Designing a minibinder against a cupin barrel protein

The target was a Cupin 2 conserved barrel domain-containing protein from a Gemmatimonadota bacterium: MAVVSGDPGKAGPFTVELAMPNGYRILPHFHPTDETVEVKKGTLLVGMGDTFDAAKAKPMAVGEKGSMAANAHHFAAAKGTTLISVTAMGPFGMTYVNPADDPQKQPAKP

The starting design was a helical minibinder of 94 residues: GDSDDDDEFNYVINYINQYLFYSTFGSPEELFEEVIGYFDISRKQLEEILEMLLLYIEHLSSSSSGSSSSSSIEELFRKYKTLYQLVKKYLENQ

Computed backbone of the complex, before any changes:
């Protein structure tokens, strides 16, 4: 993740960029504030709900922007090497629908 | 099934991102040694990691091209670049 402007941990607007390899999955989660996503490279599959299902996700191509309302449960996946920007109001965060999916709560596996 | 391999790769990407962004870590060399030592990562998956790292390098380089950026941005750029070079050299030697 690279911060482009602002600070997602503080009050106020921010923009971050996220690079993802082909097949990377963002498991079902939600945010405390509205977010806008723009696809800069690759394809982002975005779906709604509490269960990851790439077949029910809708593709976002390069240059497309989408909005996700605060507290809406959603998931995503990268098709091809993908770069997105995320713009929102801080303080921002990610709460996983299944807490066991949170990477920050997962100890080093080995 | 084979979806377990996709879950492991997803974990590897999260592990890399946590080390590079969230933690104070000693070196990209230590991170890379852990990744290849603990996970069964295919050549194709290493190539996917390489492409991801290149995107960060290219975008961080563009973002800082106008003037001296904060030291934290330059440090993050150097971490991505060093890890990119480690992955690339590893692929060349396989």
């Amino acid at each position: 993740m690279a911060v482009v402007s602002g600070d997602p941990g503080k009050a106020g607007p921010f923009t971050v960029e996220l690079a993802m390899p082909n097949g990377y999955r963002i498991l079902p989660h939600f945010h405390p504030t509205d977010e806008t996503v723009e696809v800069k490279k690759g394809t982002l599959l975005v779906g709604m709900g509490d269960t990851f299902d790439a077949a029910k996700a809708k593709p976002m191509a390069v240059g497309e922007k989408g909005s996700m309302a605060a507290n809406a449960h959603h998931f995503a996946a990268a098709k091809g090497t993908t770069l997105i920007s995320v713009t929102a109001m801080g303080p921002f965060g990610m709460t996983y629908v299944n807490p066991a999916d949170d990477p920050q709560k997962q100890p080093a596996k080995p | 099934g084979d979806s377990d391999d996709d879950d492991e790769f997803n974990y590897v990407i999260n592990y890399i991102n946590q080390y590079l962004f969230y933690s104070t870590f000693g070196s990209p060399e230590e991170l890379f040694e852990e990744v290849i030592g603990y996970f069964d990562i295919s050549r194709k998956q290493l190539e996917e990691i390489l492409e991801m790292l290149l995107l960060y390098i290219e975008h961080l380089s563009s973002s800082s091209s106008g003037s001296s950026s904060s030291s934290s941005i330059e440090e993050l750029f150097r971490k991505y670049k060093t890890l990119y070079q480690l992955v690339k050299k590893y692929l060349e030697n396989q």

Let's look at the site. The binder's first helix lay against target P21, Y24 and R25 and a loop near the end of the target chain, from P103 onward. Its third helix covered the target strand residues E17 to A19, K41 and L83, along with nearby T81. Side chains from the first, third and fourth helices met at target M1.

Every structure and binding outcome I'll describe was computed, and none was measured. Each candidate was compared with the parent sequence, meaning the best design up to that point, and all substitutions were in the binder.

1. Where D7R and F21E were made together, predicted affinity fell sharply. In the parent, D7 formed a salt bridge with target R25, and F21 rested against target M1. The candidate could not be placed reliably on the target. Arginine at position 7 would face another positive charge, a plausible cause, but this pair didn't separate the two effects. I'll leave both behind, as the parent did.

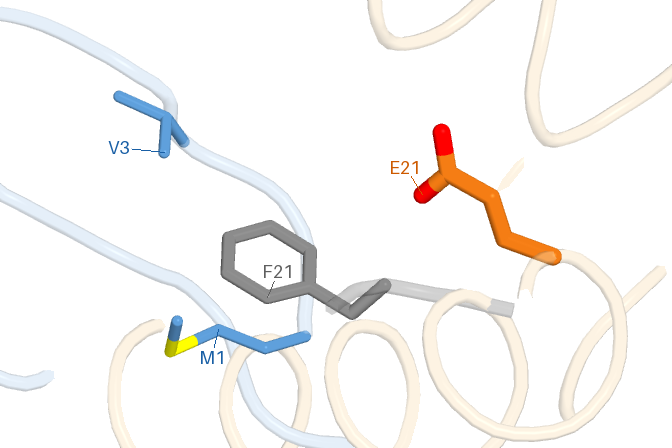
F21E laid onto the earlier design's pose near target M1 and V3, with the old side chain gray, the new one orange and target residues blue. In every panel, a dashed line is a polar contact in that particular model; a bond that most other predictions lack is treated as absent in the text.

2. Predicted affinity for the N10K and M52L candidate went down a long way. Binder N10 had lain against target Y24 and R25 and hydrogen-bonded to the R25 backbone, while M52 covered target A19 and P21. No dependable binding geometry emerged. Lysine may have been unwelcome beside R25, or branched leucine may have fitted less well than flexible methionine. Neither was kept.

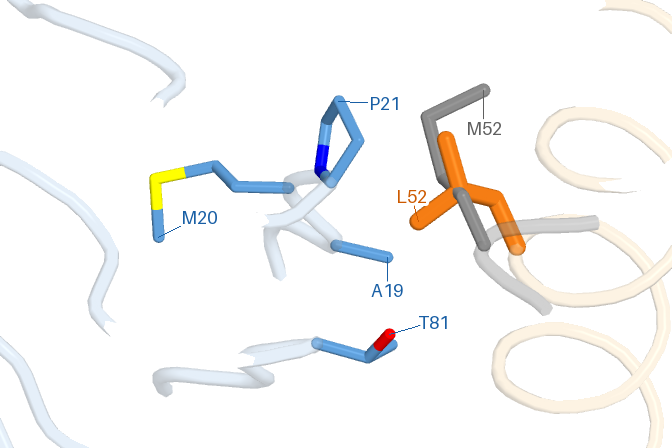
M52L with target A19, M20, P21 and T81.

3. If I had to sum up the prediction for N17F in a word, it'd be neutral. Binder N17 had no consistent partner, and phenylalanine reached target Y24. Elsewhere, binder M52 picked up target M20 while binder L60 lost target A2. The added aromatic contact brought no evident benefit, and the parent stayed.

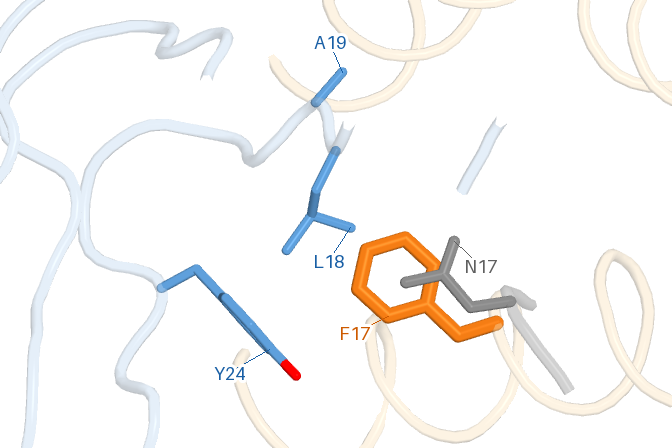
N17F with target L18, A19 and Y24.

4. For the N10Q candidate, we'd expect binding on par with the parent's. Glutamine, the same amide on a longer stem, kept the contacts with target Y24 and R25, including the backbone hydrogen bond. Binder Y11 gained a hydrogen bond involving target Q106, while binder Q18 and Y38 lost packing against target P103 and P110, respectively. N10 remained.

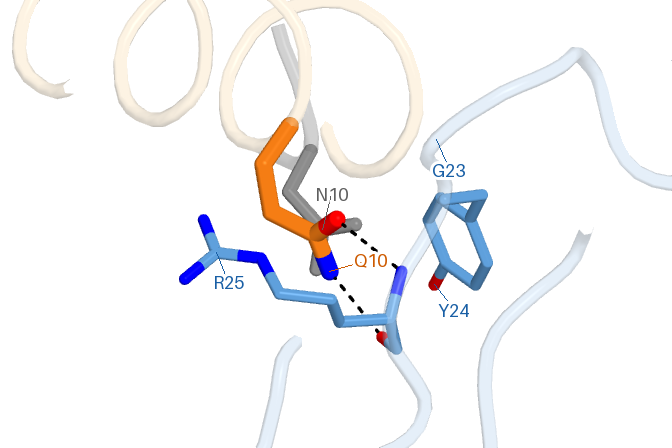
N10Q with target G23, Y24 and R25.

5. Relative to the parent, I13L with F39I left the predicted association essentially unaltered. Leucine sat on target P21 and Y24 as isoleucine had, and binder position 39 had no regular contact either way. Neighbors along the first helix traded partners: N14 gained a hydrogen bond to the target R25 backbone, for instance, and Q18 lost its bond to the target P103 backbone. These gains and losses may have cancelled. The pair was not retained.

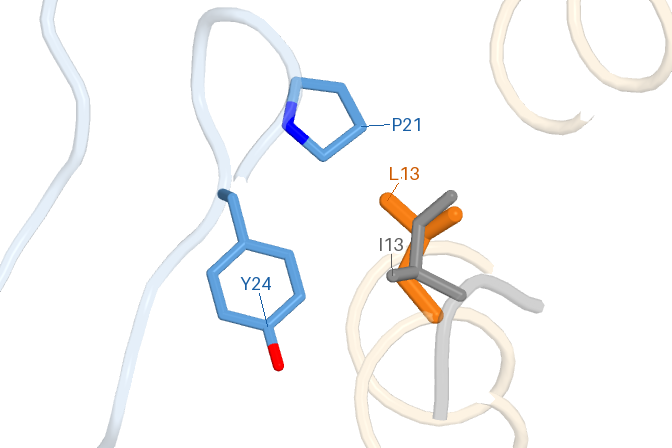
I13L with target P21 and Y24.

6. Where L76A was made, modelled affinity was preserved. This leucine in the binder's fourth helix only grazed target M1, and alanine made no lasting contact. There was apparently little to lose at the interface, and the parent kept its leucine.

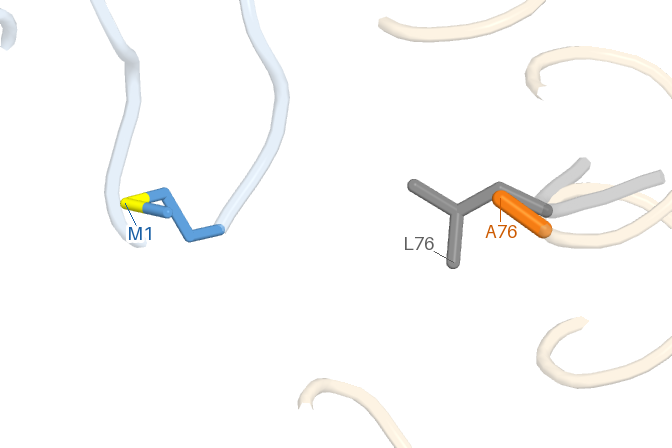
L76A with target M1.

7. Predicted affinity for the E48D candidate stayed about the same. Both acids merely brushed target P21 and N22, so shortening the side chain while keeping its charge probably changed little that the target could feel. E48 stayed.

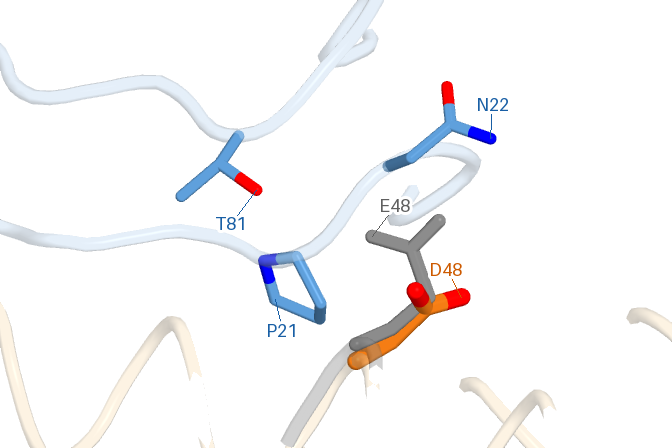
E48D with target P21, N22 and T81.

8. My one word for the predicted effect of H59V would be better. The histidine had hydrogen-bonded to target E17 and leaned on target L83. Valine gave up the hydrogen bond and packed against both residues. I'd infer that a compact nonpolar group suited this patch of strand, where leucine and the carbon stem of glutamate offer a greasy surface. An exposed hydrogen bond can be worth little, because water competes for it. This candidate became the parent sequence.

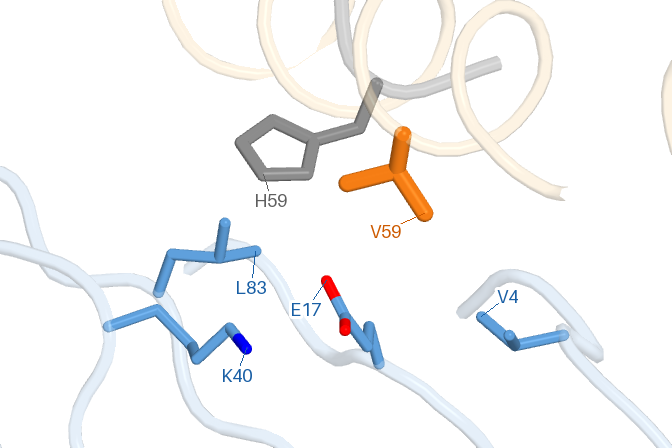
H59V with target V4, E17, K40 and L83.

9. With D6F, we'd expect binding about as strong as the new parent's. Binder D6 was only just in reach of target R25, and phenylalanine found no stable partner. A large hydrophobic side chain has little to offer without a surface to cover, and it was not adopted.

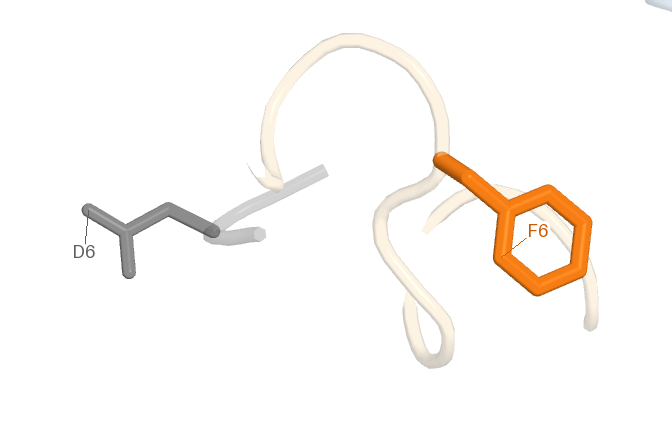
D6F, with the old binder laid onto the new pose and no target residue close enough to be drawn.

10. Relative to the parent, F21E with E51D strengthened the predicted association. Glutamate at position 21 kept phenylalanine's contact with target M1 and added a hydrogen bond to its backbone, while binder Y80 lost its own bond there. Aspartate at position 51 still touched target T81 but no longer hydrogen-bonded to it, and binder L55 gained packing on T81. The carboxylate may have suited the start of the target chain, or the shorter acid may have let the third helix settle; neither can take the credit alone. Both were carried forward. F21E's presence here also pointed toward D7R as the trouble in the first candidate, although the backgrounds differed.

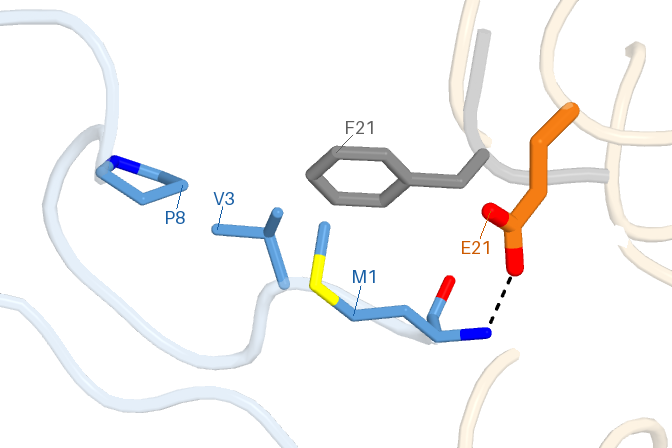
F21E with target M1, V3 and P8.

11. Where I13V and E21Y were combined, predicted affinity dropped. Valine still touched target P21 and Y24, though with one carbon fewer. Tyrosine lay against target M1 without glutamate's backbone hydrogen bond. Binder N17 took up a bond to that backbone, but binder Y11 lost its bond to the target P107 backbone, and binder D51 and M52 came off target T81 and P21, respectively. Either thinner packing or the missing carboxylate could have been responsible. The parent stood.

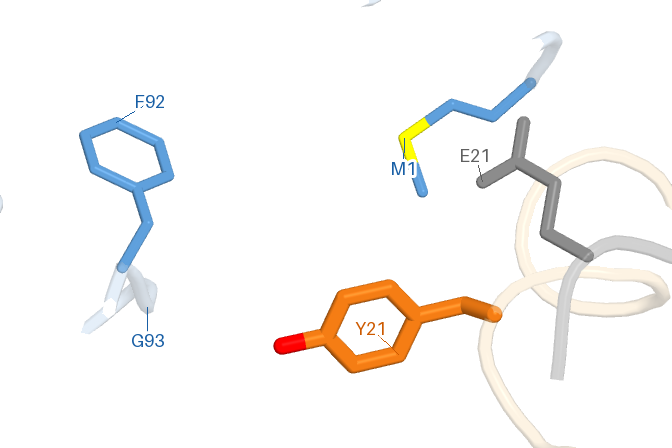
E21Y, with the old binder laid onto the new pose, near target M1, F92 and G93.

12. Predicted affinity for the Y15L and Y80N candidate went down steeply. In this parent, binder Y15 scarcely reached target K109 and binder Y80 scarcely reached target M1, yet the candidate had no trustworthy docked position. Such faint contacts don't explain the loss. One or both tyrosines may have supported the binder's own fold, and both stayed.

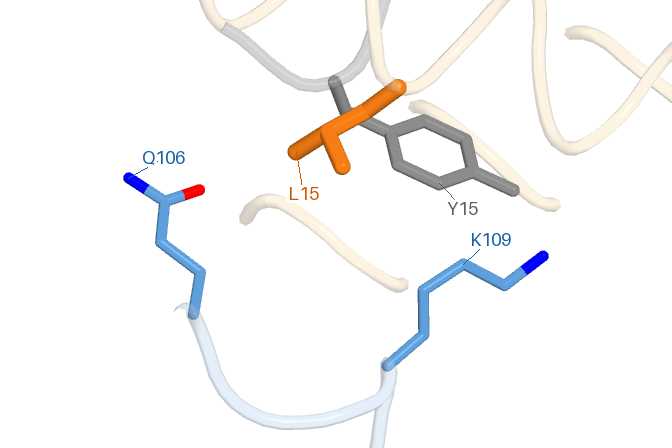
Y15L laid onto the earlier design's pose, with target Q106 and K109.

13. Summing up N10Q on this later parent, I'd call the prediction neutral. Glutamine again reproduced asparagine's packing on target Y24 and R25 and its backbone hydrogen bond. Binder N14 gained a bond to target Q106, while binder D51 and M52 lost contact with target T81 and P21, respectively. The two amides looked interchangeable in both backgrounds, and asparagine was retained.

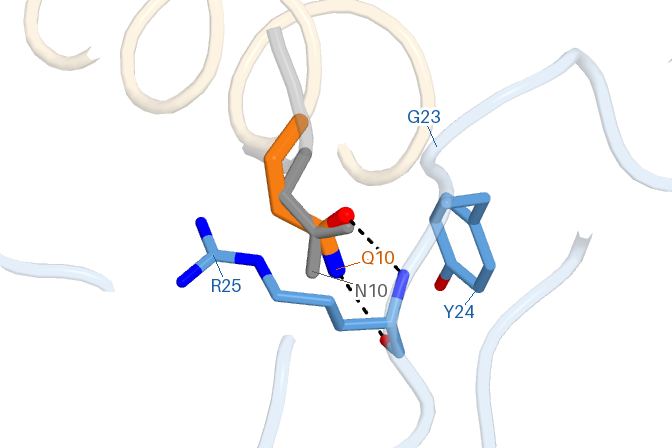
N10Q with target G23, Y24 and R25.

14. For the D6L candidate, we'd expect binding far weaker than the parent's. The aspartate had only skimmed target R25, but with leucine the complex could not be modelled convincingly. The contacts don't account for this. Phenylalanine had removed the same charge harmlessly in an earlier parent, so I can't simply blame lost charge or added hydrophobicity. D6 remained.

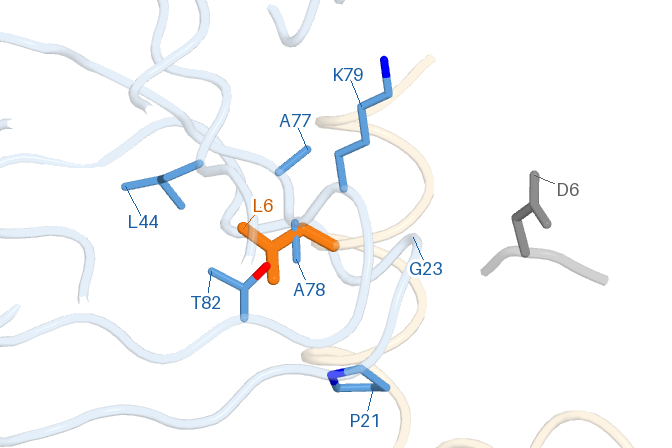
D6L laid onto the earlier design's pose, with target P21, G23, L44, A77, A78, K79 and T82.

15. Relative to the parent, N14D did not appreciably alter the predicted association. Aspartate kept the hydrogen bond to target Y24 and the packing against Y24 and target P103. The two side chains are similar in shape, and either can accept a hydrogen bond, which may be all this spot required. The parent was unchanged.

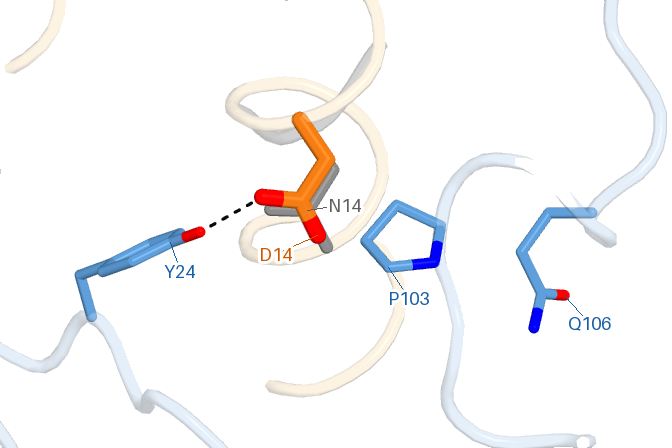
N14D with target Y24, P103 and Q106.

16. Where F39Y and E48N were made together, computed affinity held level. The ring at binder position 39 moved from target K109 to P110, and position 48 stayed at the fringe of target P21 and N22. Binder M52 and L55 gained target M20 and L83, respectively, while binder Y56 lost target A2. This looked like an even exchange, and neither substitution was kept.

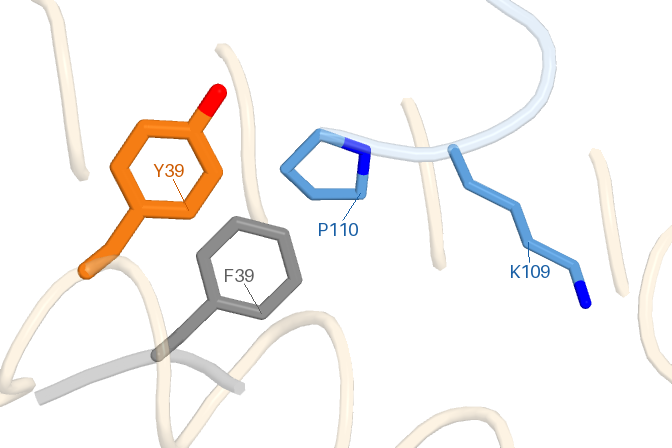
F39Y with target K109 and P110.

The best design overall was the tenth candidate, carrying F21E, E51D and H59V. It had a confidently modelled interface and was predicted to bind far better than the starting design.

Its sequence was: GDSDDDDEFNYVINYINQYLEYSTFGSPEELFEEVIGYFDISRKQLEEILDMLLLYIEVLSSSSSGSSSSSSIEELFRKYKTLYQLVKKYLENQ

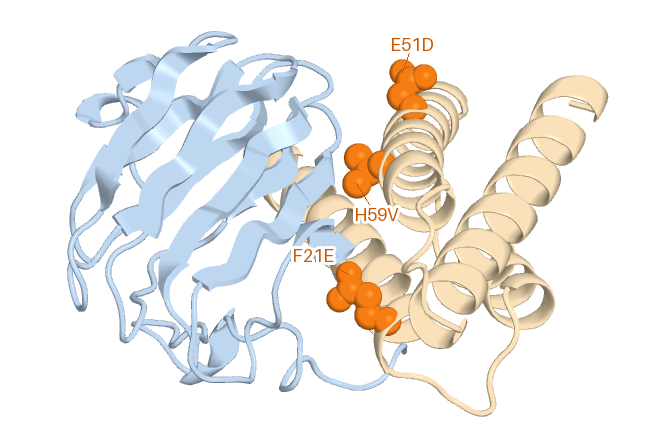
The whole final complex, with the target pale blue, the binder pale orange and side chains that differ from the start as orange spheres.

So what did this target want? On the binder's first helix, the predictions favored an acid at position 7 facing target R25, and an amide at 10 bonding to the R25 backbone. Hydrophobic F9 and I13 covered target P21, with I13 also on Y24, and either asparagine or aspartate served at 14 to bond with Y24. Binder Y11 and Q18 held the backbone of the target's late loop, while Y38 and F39 lay on its tip.

On the third helix, the predictions favored a largely nonpolar face: M52, L55, Y56 and L60 around target A19 and A2, with Y56 also bonding to the target M1 and A19 backbones. The clearest single lesson was valine over histidine at binder position 59, against target E17 and L83. Glutamate at 21, bonding to target M1, and aspartate at 51, beside target T81, were favored as a pair.

The predictions argued against leucine at binder position 6, against replacing tyrosines 15 and 80 together, and against combining valine at 13 with tyrosine at 21. They also suggested avoiding positive charges near target R25, though those were only tried alongside other substitutions. Adding aromatic rings at the edge of the interface brought no predicted gain.